A minibinder against a bacterial HicB-like antitoxin

The surface this binder covers combines one side of a helix, several strands and a long loop, with hydrophobic side chains bordered by charged ones. It belongs to a bacterial protein containing a HicB-like antitoxin domain.

Target sequence: MKRQYLVRIDKDVDSDWGASVPDLPGCVATGKTIDVALRRIESAIELHLRGLREDGIRVPPPRQRAVRPHRTPKQVRFYATVEVAA

The 93-residue starting binder: MESEEERSERQNRIMERLAEEVEERLERLKAEGKLNKEAIEAIMEEAKKELEEAGLSPNMVRVILDLLISFAYSIYPNEEDAEEIFRKFVINN

Backbone model:
């Protein structure tokens, strides 16, 4: 079963790319490039969901889209849709 | 043999080059008065195929297309068209 999660992407001028999942608290990743951060957050989501299933916890339904900022002077913030096999 | 880090850097360069080319093409179409929903969809379909052929994962393709659609919206601000394109290429691809 495939599930789509909203992922928040952040970057400050002097930092790595950061990824976090609003619907899965604590599911975070970083990377030197956006593609590294994306690969890592995808793996982190899969691991997080596996942990929930192994503990008998219902996987929360994904799907939230926030307004994208148009003018962020020092930190790039946007939201992306990431699909994982559940 | 290419390492994971080397592949990531190569794919990142491909993504950046493609994004620049797509943005320039969209701006050129706008300047010529030819930017519309159908032109944007055609460009996104071509970009999707190129990214897939370069070996990018489906999630990476979704992210790049989402960013390109956001750029297209910034110069062609039709909300209904933008939402339909987003659904086609990001949600339902």
């Amino acid at each position: 079963m495939k599930r789509q999660y909203l992922v928040r992407i952040d970057k400050d001028v002097d930092s790595d790319w950061g990824a976090s999942v609003p619907d899965l608290p604590g599911c975070v990743a970083t990377g030197k490039t956006i593609d590294v951060a994306l690969r890592r957050i995808e793996s982190a989501i899969e691991l997080h969901l596996r942990g929930l299933r192994e503990d008998g916890i219902r996987v929360p339904p994904p799907r939230q889209r926030a307004v994208r900022p148009h003018r962020t002077p020092k930190q790039v913030r946007f939201y992306a849709t990431v699909e994982v096999a559940a | 043999m290419e390492s994971e880090e080397e592949r990531s850097e190569r794919q990142n360069r491909i993504m950046e080059r493609l994004a620049e080319e797509v943005e320039e093409r969209l701006e050129r179409l706008k300047a010529e008065g030819k930017l519309n929903k159908e032109a944007i969809e055609a460009i996104m379909e071509e970009a999707k195929k190129e990214l897939e052929e370069a070996g990018l994962s489906p999630n990476m393709v979704r992210v790049i297309l989402d960013l390109l659609i956001s750029f297209a919206y910034s110069i062609y601000p039709n909300e209904e068209d933008a939402e339909e394109i987003f659904r086609k290429f990001v949600i339902n691809n």

All structures and binding outcomes here are computed rather than measured. Changes are always to the binder, and the residues it touches are the target's.

1. The first variant has glycine in place of Asp66, in helix 3. The start has no reliable pose, so the aspartate's contacts are unknown. Predicted binding improves greatly, and this becomes the running best. Gly66 lightly touches target Phe78 and Tyr79; removing a charged side chain probably lets the helix settle against this aromatic strand.

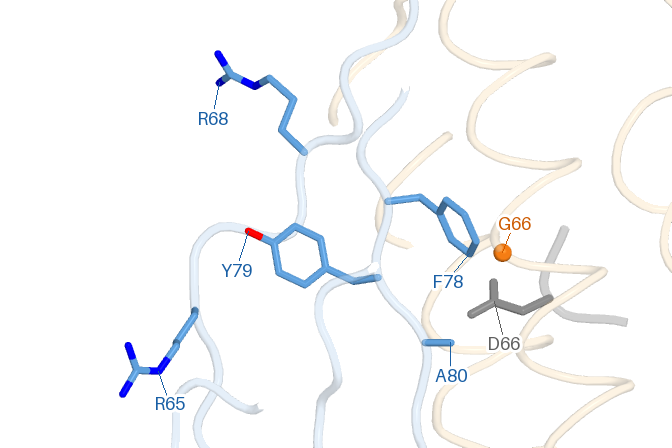
Glycine in place of Asp66 near target Phe78 and Tyr79, with the old side chain gray, the new residue orange and the target blue. Here and below, any dashes link polar atoms that lie close in one sampled model; the discussion ignores those that don't recur across predictions.

2. Helix 3 takes histidine in place of Asn59, glutamate in place of Arg62, tyrosine in place of Val63 and methionine in place of Gly66. Asn59 hydrogen-bonds to target Glu42 and the Glu83 backbone, and Arg62 to Thr81, while Val63 nestles among Ile9, Ile34, Leu38, Phe78 and Ala80. The target is expected to find this a far looser partner. No reliable pose emerges, perhaps because three larger side chains crowd a closely fitted face.

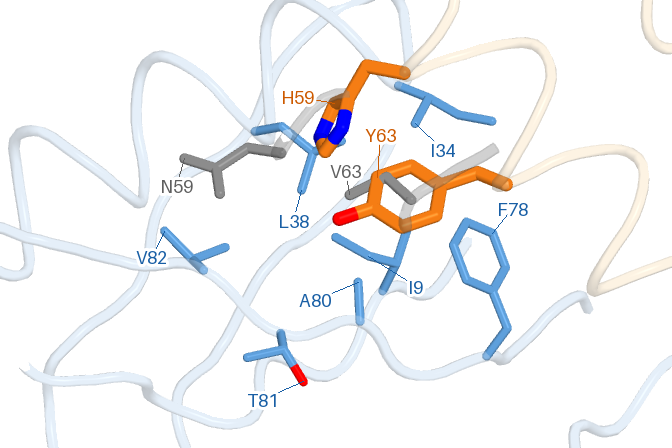
Tyrosine in place of Val63 and histidine in place of Asn59, near target Ile34, Leu38 and Phe78.

3. Next comes tryptophan in place of Asn59, which also rests against target Leu38 and Val82. Predicted affinity is severely compromised. The ring reaches target Val7 and Ala80 and bonds to the Leu38 backbone, but the asparagine's hydrogen bonds are gone. Extra hydrophobic contact apparently cannot replace a compact polar fit.

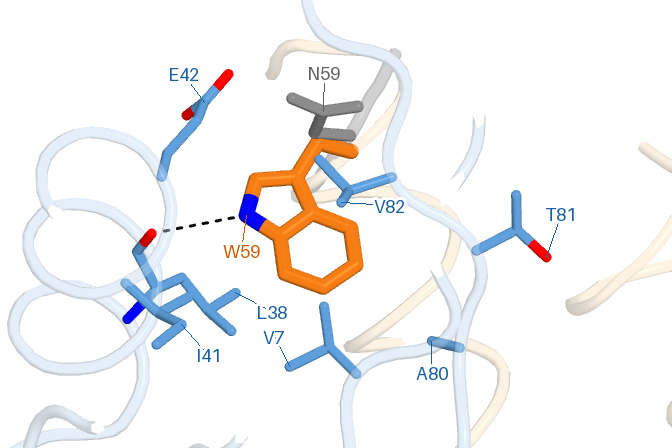
Tryptophan in place of Asn59, near target Val7, Leu38 and Glu42.

4. This variant has glycine in place of both Ser8 and Phe86, proline in place of Leu67 and valine in place of Ile91. Ser8 grazes target Asp35, Leu67 meets Phe78, Phe86 covers Leu6, Val67 and Tyr79, and Ile91's backbone bonds to Gln4. Modelled binding deteriorates sharply versus the running best. Gly86 has no lasting contact, and Pro67, though still on Phe78, may distort helix 3.

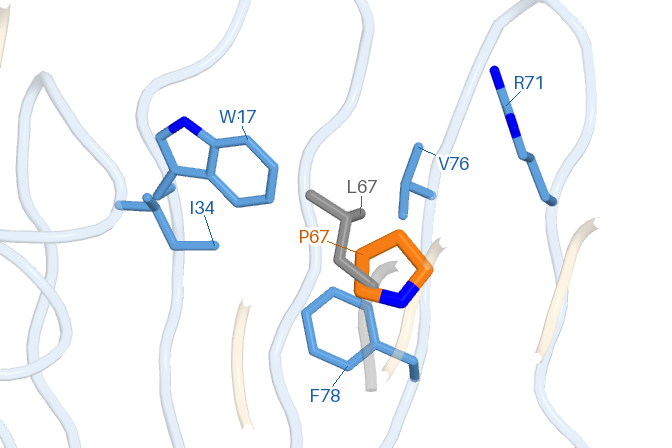
Proline in place of Leu67, near target Arg71 and Phe78.

5. Here we have valine in place of Met60, lysine in place of Arg62, alanine in place of Leu67 and glycine in place of Glu79. Met60 lies against target Asp35 and Leu38, and Glu79, in helix 4, forms a salt bridge with Arg68. The prediction is a much looser partner, with no dependable pose. Several supports probably weaken together.

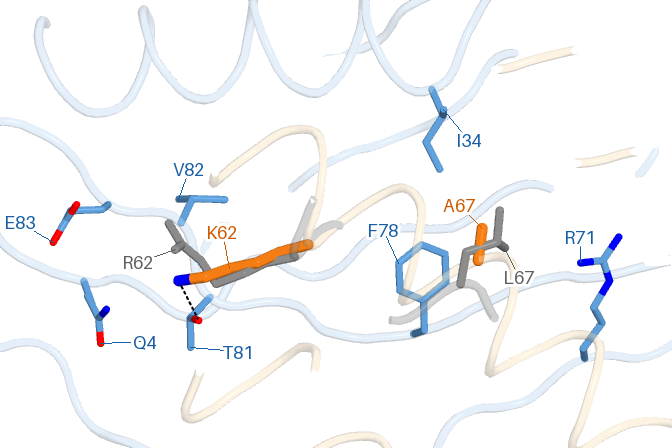
Lysine in place of Arg62 and alanine in place of Leu67, near target Phe78 and Thr81.

6. Now take lysine in place of Asn12, phenylalanine in place of Asn59, histidine in place of Arg62 and tyrosine in place of Ser70. Asn12 brushes target Asp35, while Ser70 touches Pro69 and bonds to Arg71. Computed affinity is badly compromised, and the binder cannot be confidently placed. A ring at 59 is suspect, given the tryptophan result, but is not isolated here.

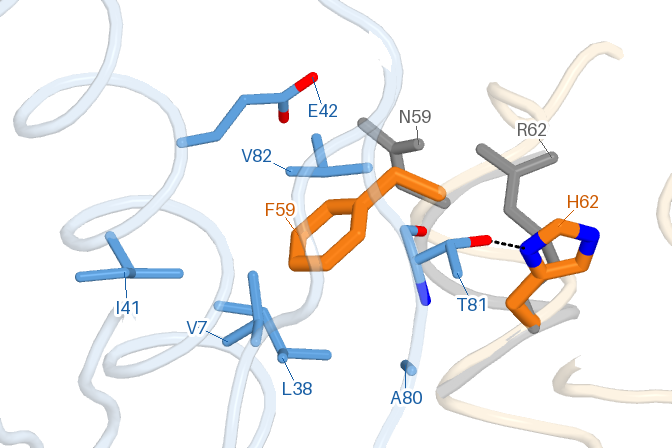
Phenylalanine in place of Asn59 and histidine in place of Arg62, near target Glu42 and Thr81.

7. Arginine in place of Ser8, beside target Asp35, comes with glutamine in place of Phe86, which covers Leu6, Val67 and Tyr79. Predicted binding improves over the running best, and both changes are carried forward. Gln86 bonds to the target's Val67 backbone and touches Pro69, and binder Val90 gains a backbone-to-backbone hydrogen bond with Thr81. Since Arg8 sits near the like charge of target Arg39, glutamine seems the likelier contributor, although neither is tested alone.

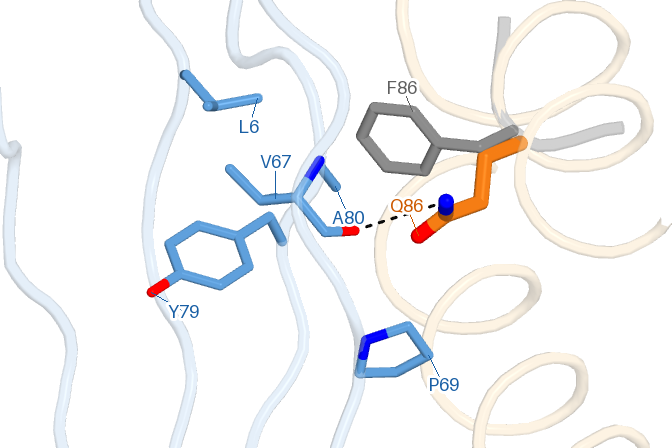
Glutamine in place of Phe86, near target Val67 and Pro69.

8. This variant pairs serine in place of Asn12, which skims target Asp35, with tyrosine in place of Leu67, now against Trp17 and Phe78. The target is predicted to find it an essentially unchanged partner, and it is not kept. Ser12 makes no steady contact; Tyr67 retains the leucine's contacts and adds target Ile34 and another hydrogen bond to Arg71. There seems to be room for a ring here.

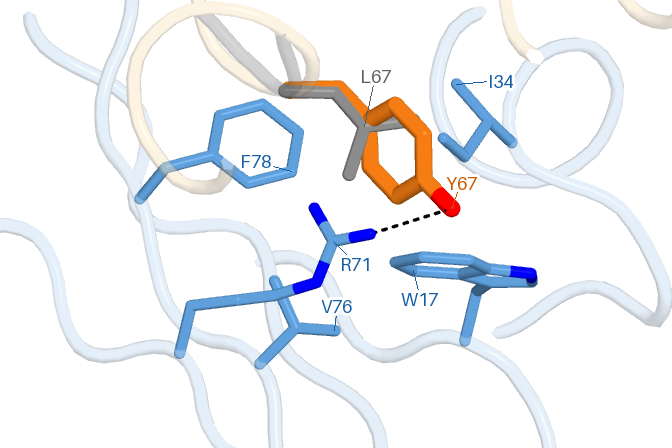
Tyrosine in place of Leu67, near target Trp17, Arg71 and Phe78.

9. The changes are tyrosine in place of Asn59, aspartate in place of Glu79, glycine in place of Val90 and histidine in place of Asn93. The originals contact target Glu42, Arg68, Thr81 and, faintly, Gln64, respectively. Predicted affinity falls steeply, leaving no trustworthy pose. Bulk at 59 is again a plausible cause, and glycine may fray helix 4.

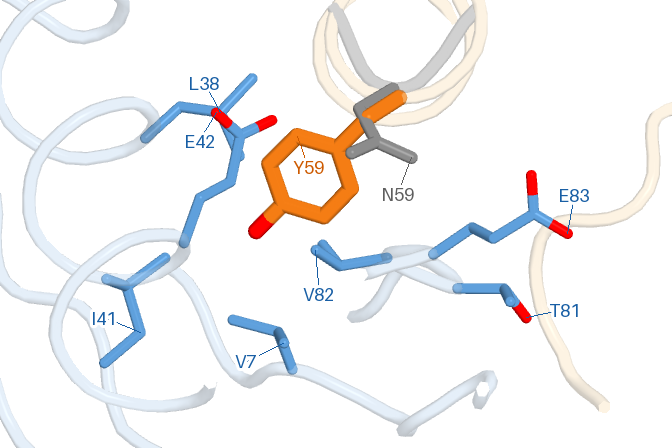
Tyrosine in place of Asn59, laid onto the earlier design's pose near target Leu38 and Glu42.

10. Serine returns in place of Arg8, with leucine in place of both Met60 and Ile69, and isoleucine in place of Phe71. Arg8 is near target Arg39, Met60 meets Asp35 and Leu38, Ile69 has no steady partner, and Phe71 leans on Arg71. Modelled binding improves, making this the running best. Ser8 hydrogen-bonds to target Thr33 and Asp35, Leu60 and Ile71 keep their predecessors' partners, and Leu69 grazes Pro69. Binder Asn12 and Met15 now reach target Thr33 and Ile34, so better seating of helix 1 may outweigh the polar contacts lost at target Arg71.

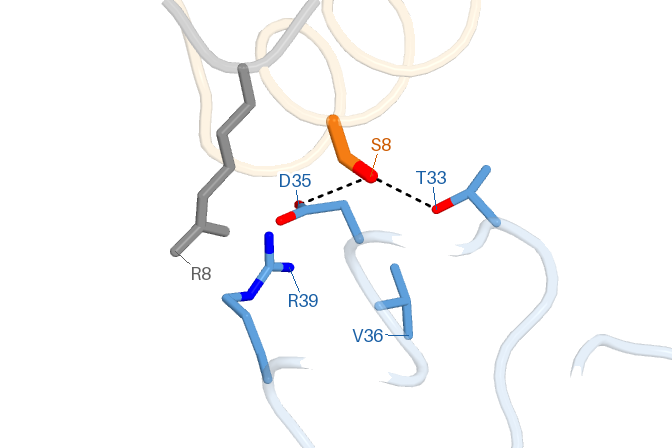
Serine in place of Arg8, near target Thr33, Asp35 and Arg39.

11. Helix 3 takes aspartate in place of Asn59, the partner of target Glu42, and alanine in place of Ser70, now only brushing Pro69 and nearby residues. The target is expected to hold this variant about as tightly, and the running best stands. Asp59 keeps the bond to the target's Glu83 backbone but faces Glu42 with like charge, while Ala70 rests on Pro69. Shape may matter more than charge at 59, unless the alanine compensates.

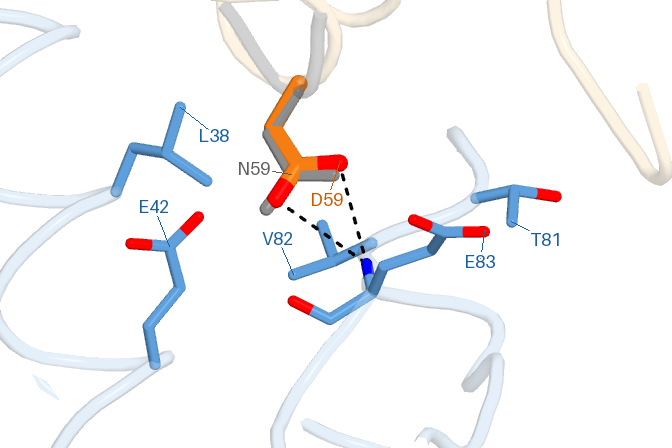
Aspartate in place of Asn59, near target Glu42 and Glu83.

12. Valine in place of Leu60, which lies on target Asp35 and Leu38, accompanies isoleucine in place of Gly66, which just reaches Phe78. Computed affinity is heavily compromised, with no convincing pose. A side chain at 66 probably holds the helix off the target, though the shorter valine may contribute.

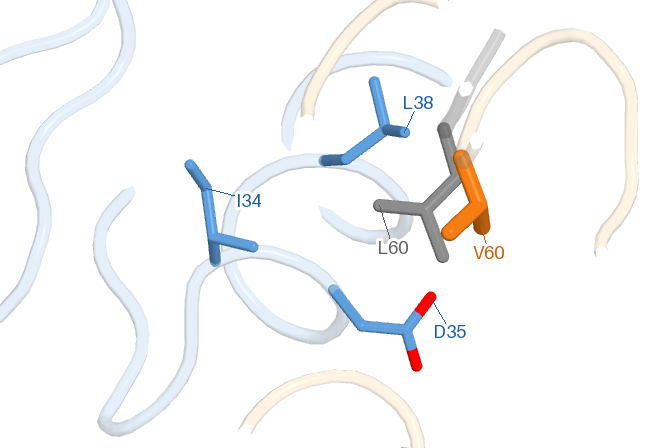
Valine in place of Leu60, laid onto the earlier design's pose near target Asp35 and Leu38.

13. This variant has tyrosine in place of both Asn12 and Ile71, isoleucine in place of Val63 and tryptophan in place of Gly66. The first two originals touch target Thr33 and Arg71; the others sit over Phe78. Predicted binding deteriorates greatly versus the running best, and no pose is dependable. Crowding at 66, and possibly 63, is a likely explanation.

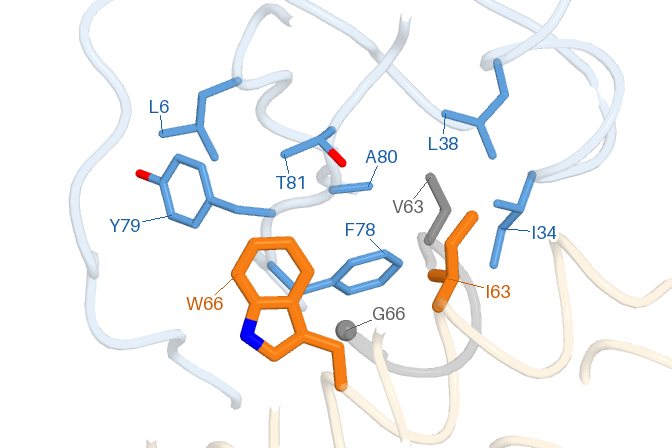
Isoleucine in place of Val63 and tryptophan in place of Gly66, near target Leu38, Phe78 and Tyr79.

14. Next are aspartate in place of both Glu4 and Glu79, glutamine in place of Asn12 and methionine in place of Leu69. Glu4 and Leu69 skim target Arg39 and Pro69, Glu79 pairs with Arg68, and Asn12 touches Thr33. The modelled result is a practically unchanged partner, which is not kept. Asp79 preserves the salt bridge and Gln12 adds a bond to the target's Ile34 backbone. These positions seem to accept conservative changes.

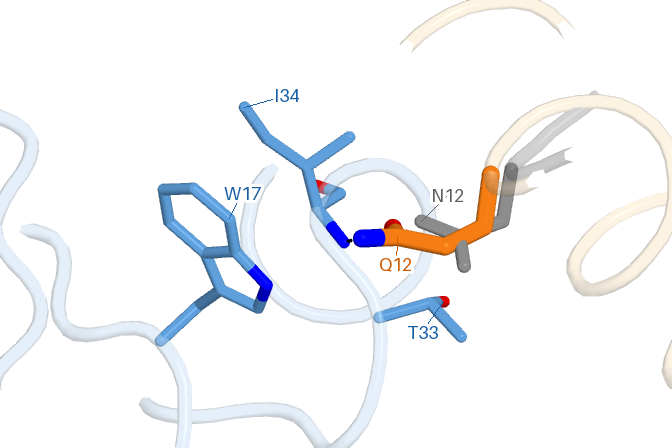
Glutamine in place of Asn12, near target Thr33 and Ile34.

15. Asparagine in place of Ile71, which leans on target Arg71, comes with phenylalanine in place of the binder's Glu83, which touches Ala66. Predicted affinity is about the same, and neither change is retained. Phe83 spreads across target Ala66, Val67 and Arg68, while Asn71 hardly reaches Arg71. The effects may cancel, or both may be small.

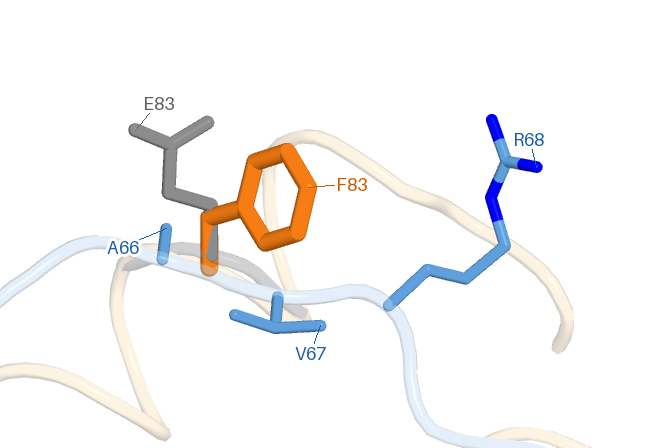
Phenylalanine in place of binder Glu83, near target Ala66, Val67 and Arg68.

16. The only change here is glutamate in place of Asn12, against target Thr33. Modelled binding holds steady versus the running best, which stays. Glu12 adds hydrogen bonds to target Trp17 and the Ile34 backbone, perhaps merely repaying the cost of taking a carboxylate out of water.

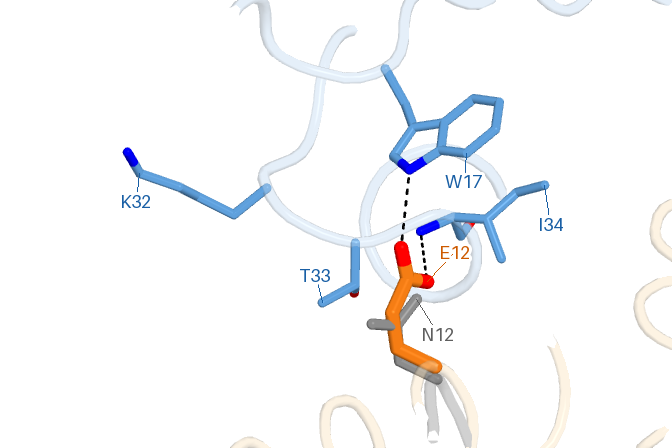
Glutamate in place of Asn12, near target Trp17, Thr33 and Ile34.

17. This variant combines glycine in place of Leu67, threonine in place of Ser70, phenylalanine in place of Ile71 and lysine in place of Arg87. Leu67 and Ile71 lie on target Phe78 and Arg71, while Ser70 and Arg87 graze Pro69 and Ala66. The target is predicted to find it a far looser partner, with no reliable pose. Glycine may both uncover Phe78 and destabilize helix 3, though its effect is not isolated.

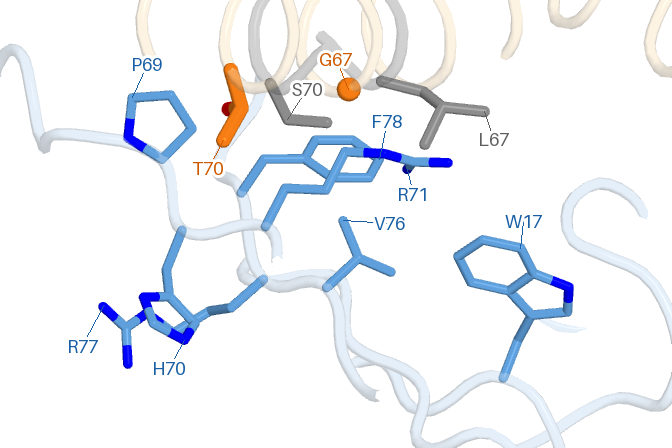
Threonine in place of Ser70 and glycine in place of Leu67, near target Pro69, Arg71 and Phe78.

18. Now take tryptophan in place of Arg7, asparagine in place of both Glu79 and Ile91, and leucine in place of Val90. The originals sit by target Arg39, Arg68, Leu6 and Ala80, respectively. Predicted affinity is compromised. Trp7 finds no steady partner, Asn79 trades the salt bridge for a hydrogen bond, and positions 90 and 91 no longer cover Ala80 and Leu6. Lost charge pairing or lost hydrophobic contact could explain the decline.

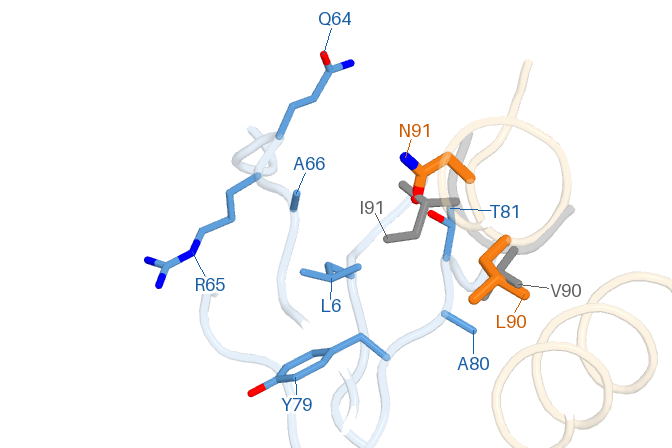
Leucine in place of Val90 and asparagine in place of Ile91, near target Leu6, Ala80 and Thr81.

19. Helix 4 takes valine in place of Arg87, which only brushes target Ala66. Computed binding holds steady, and the running best is retained. Valine makes the same glancing contact, suggesting that this side chain contributes little.

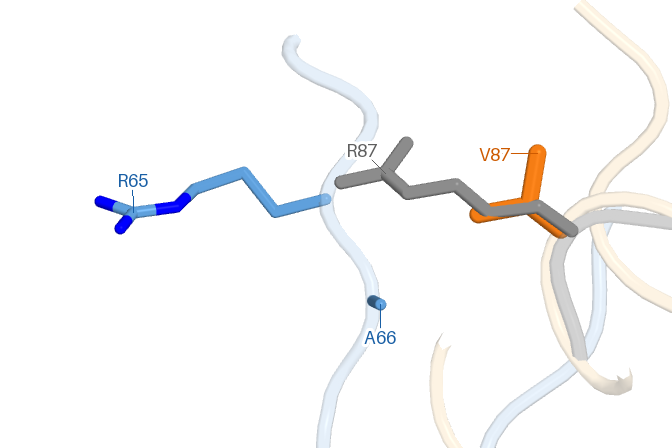
Valine in place of Arg87, near target Arg65 and Ala66.

The best design overall is variant 10, predicted to bind far better than the start, from which it differs by Leu60, Gly66, Leu69, Ile71 and Gln86.

Final sequence: MESEEERSERQNRIMERLAEEVEERLERLKAEGKLNKEAIEAIMEEAKKELEEAGLSPNLVRVILGLLLSIAYSIYPNEEDAEEIQRKFVINN

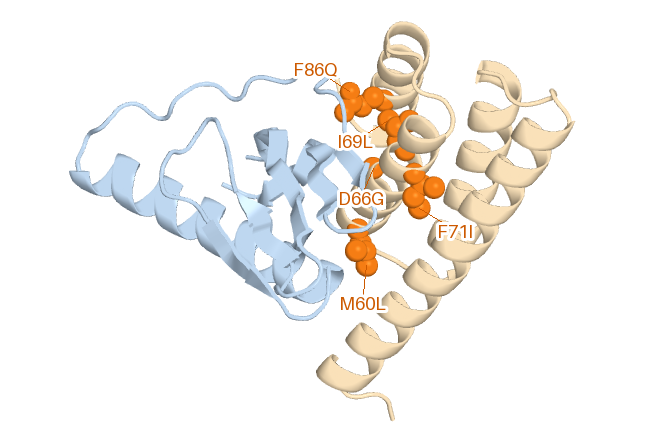
The final complex, with the target pale blue, the binder pale orange and the side chains that differ from the start as orange spheres.

The predictions favor a helix 3 that lies close against target Ile34, Leu38 and Phe78. The clearest evidence, from single changes, supports glycine at binder position 66 and a compact polar residue at 59, where asparagine bonds to target Glu42 and the Glu83 backbone. Combined changes suggest keeping leucine or methionine at 60, arginine at 62, valine at 63, leucine or tyrosine at 67 and a small residue at 70.

Around that core, the favored binder offers Ser8 to target Thr33 and Asp35, an acidic residue at 79 to Arg68, Gln86 to the Val67 backbone, and hydrophobic Val90 and Ile91 to Ala80 and Leu6. Binder positions 12, 83 and 87 appear tolerant. The predictions argue against rings at 59, a charged or bulky residue at 66 and, less directly, glycine, alanine or proline at 67.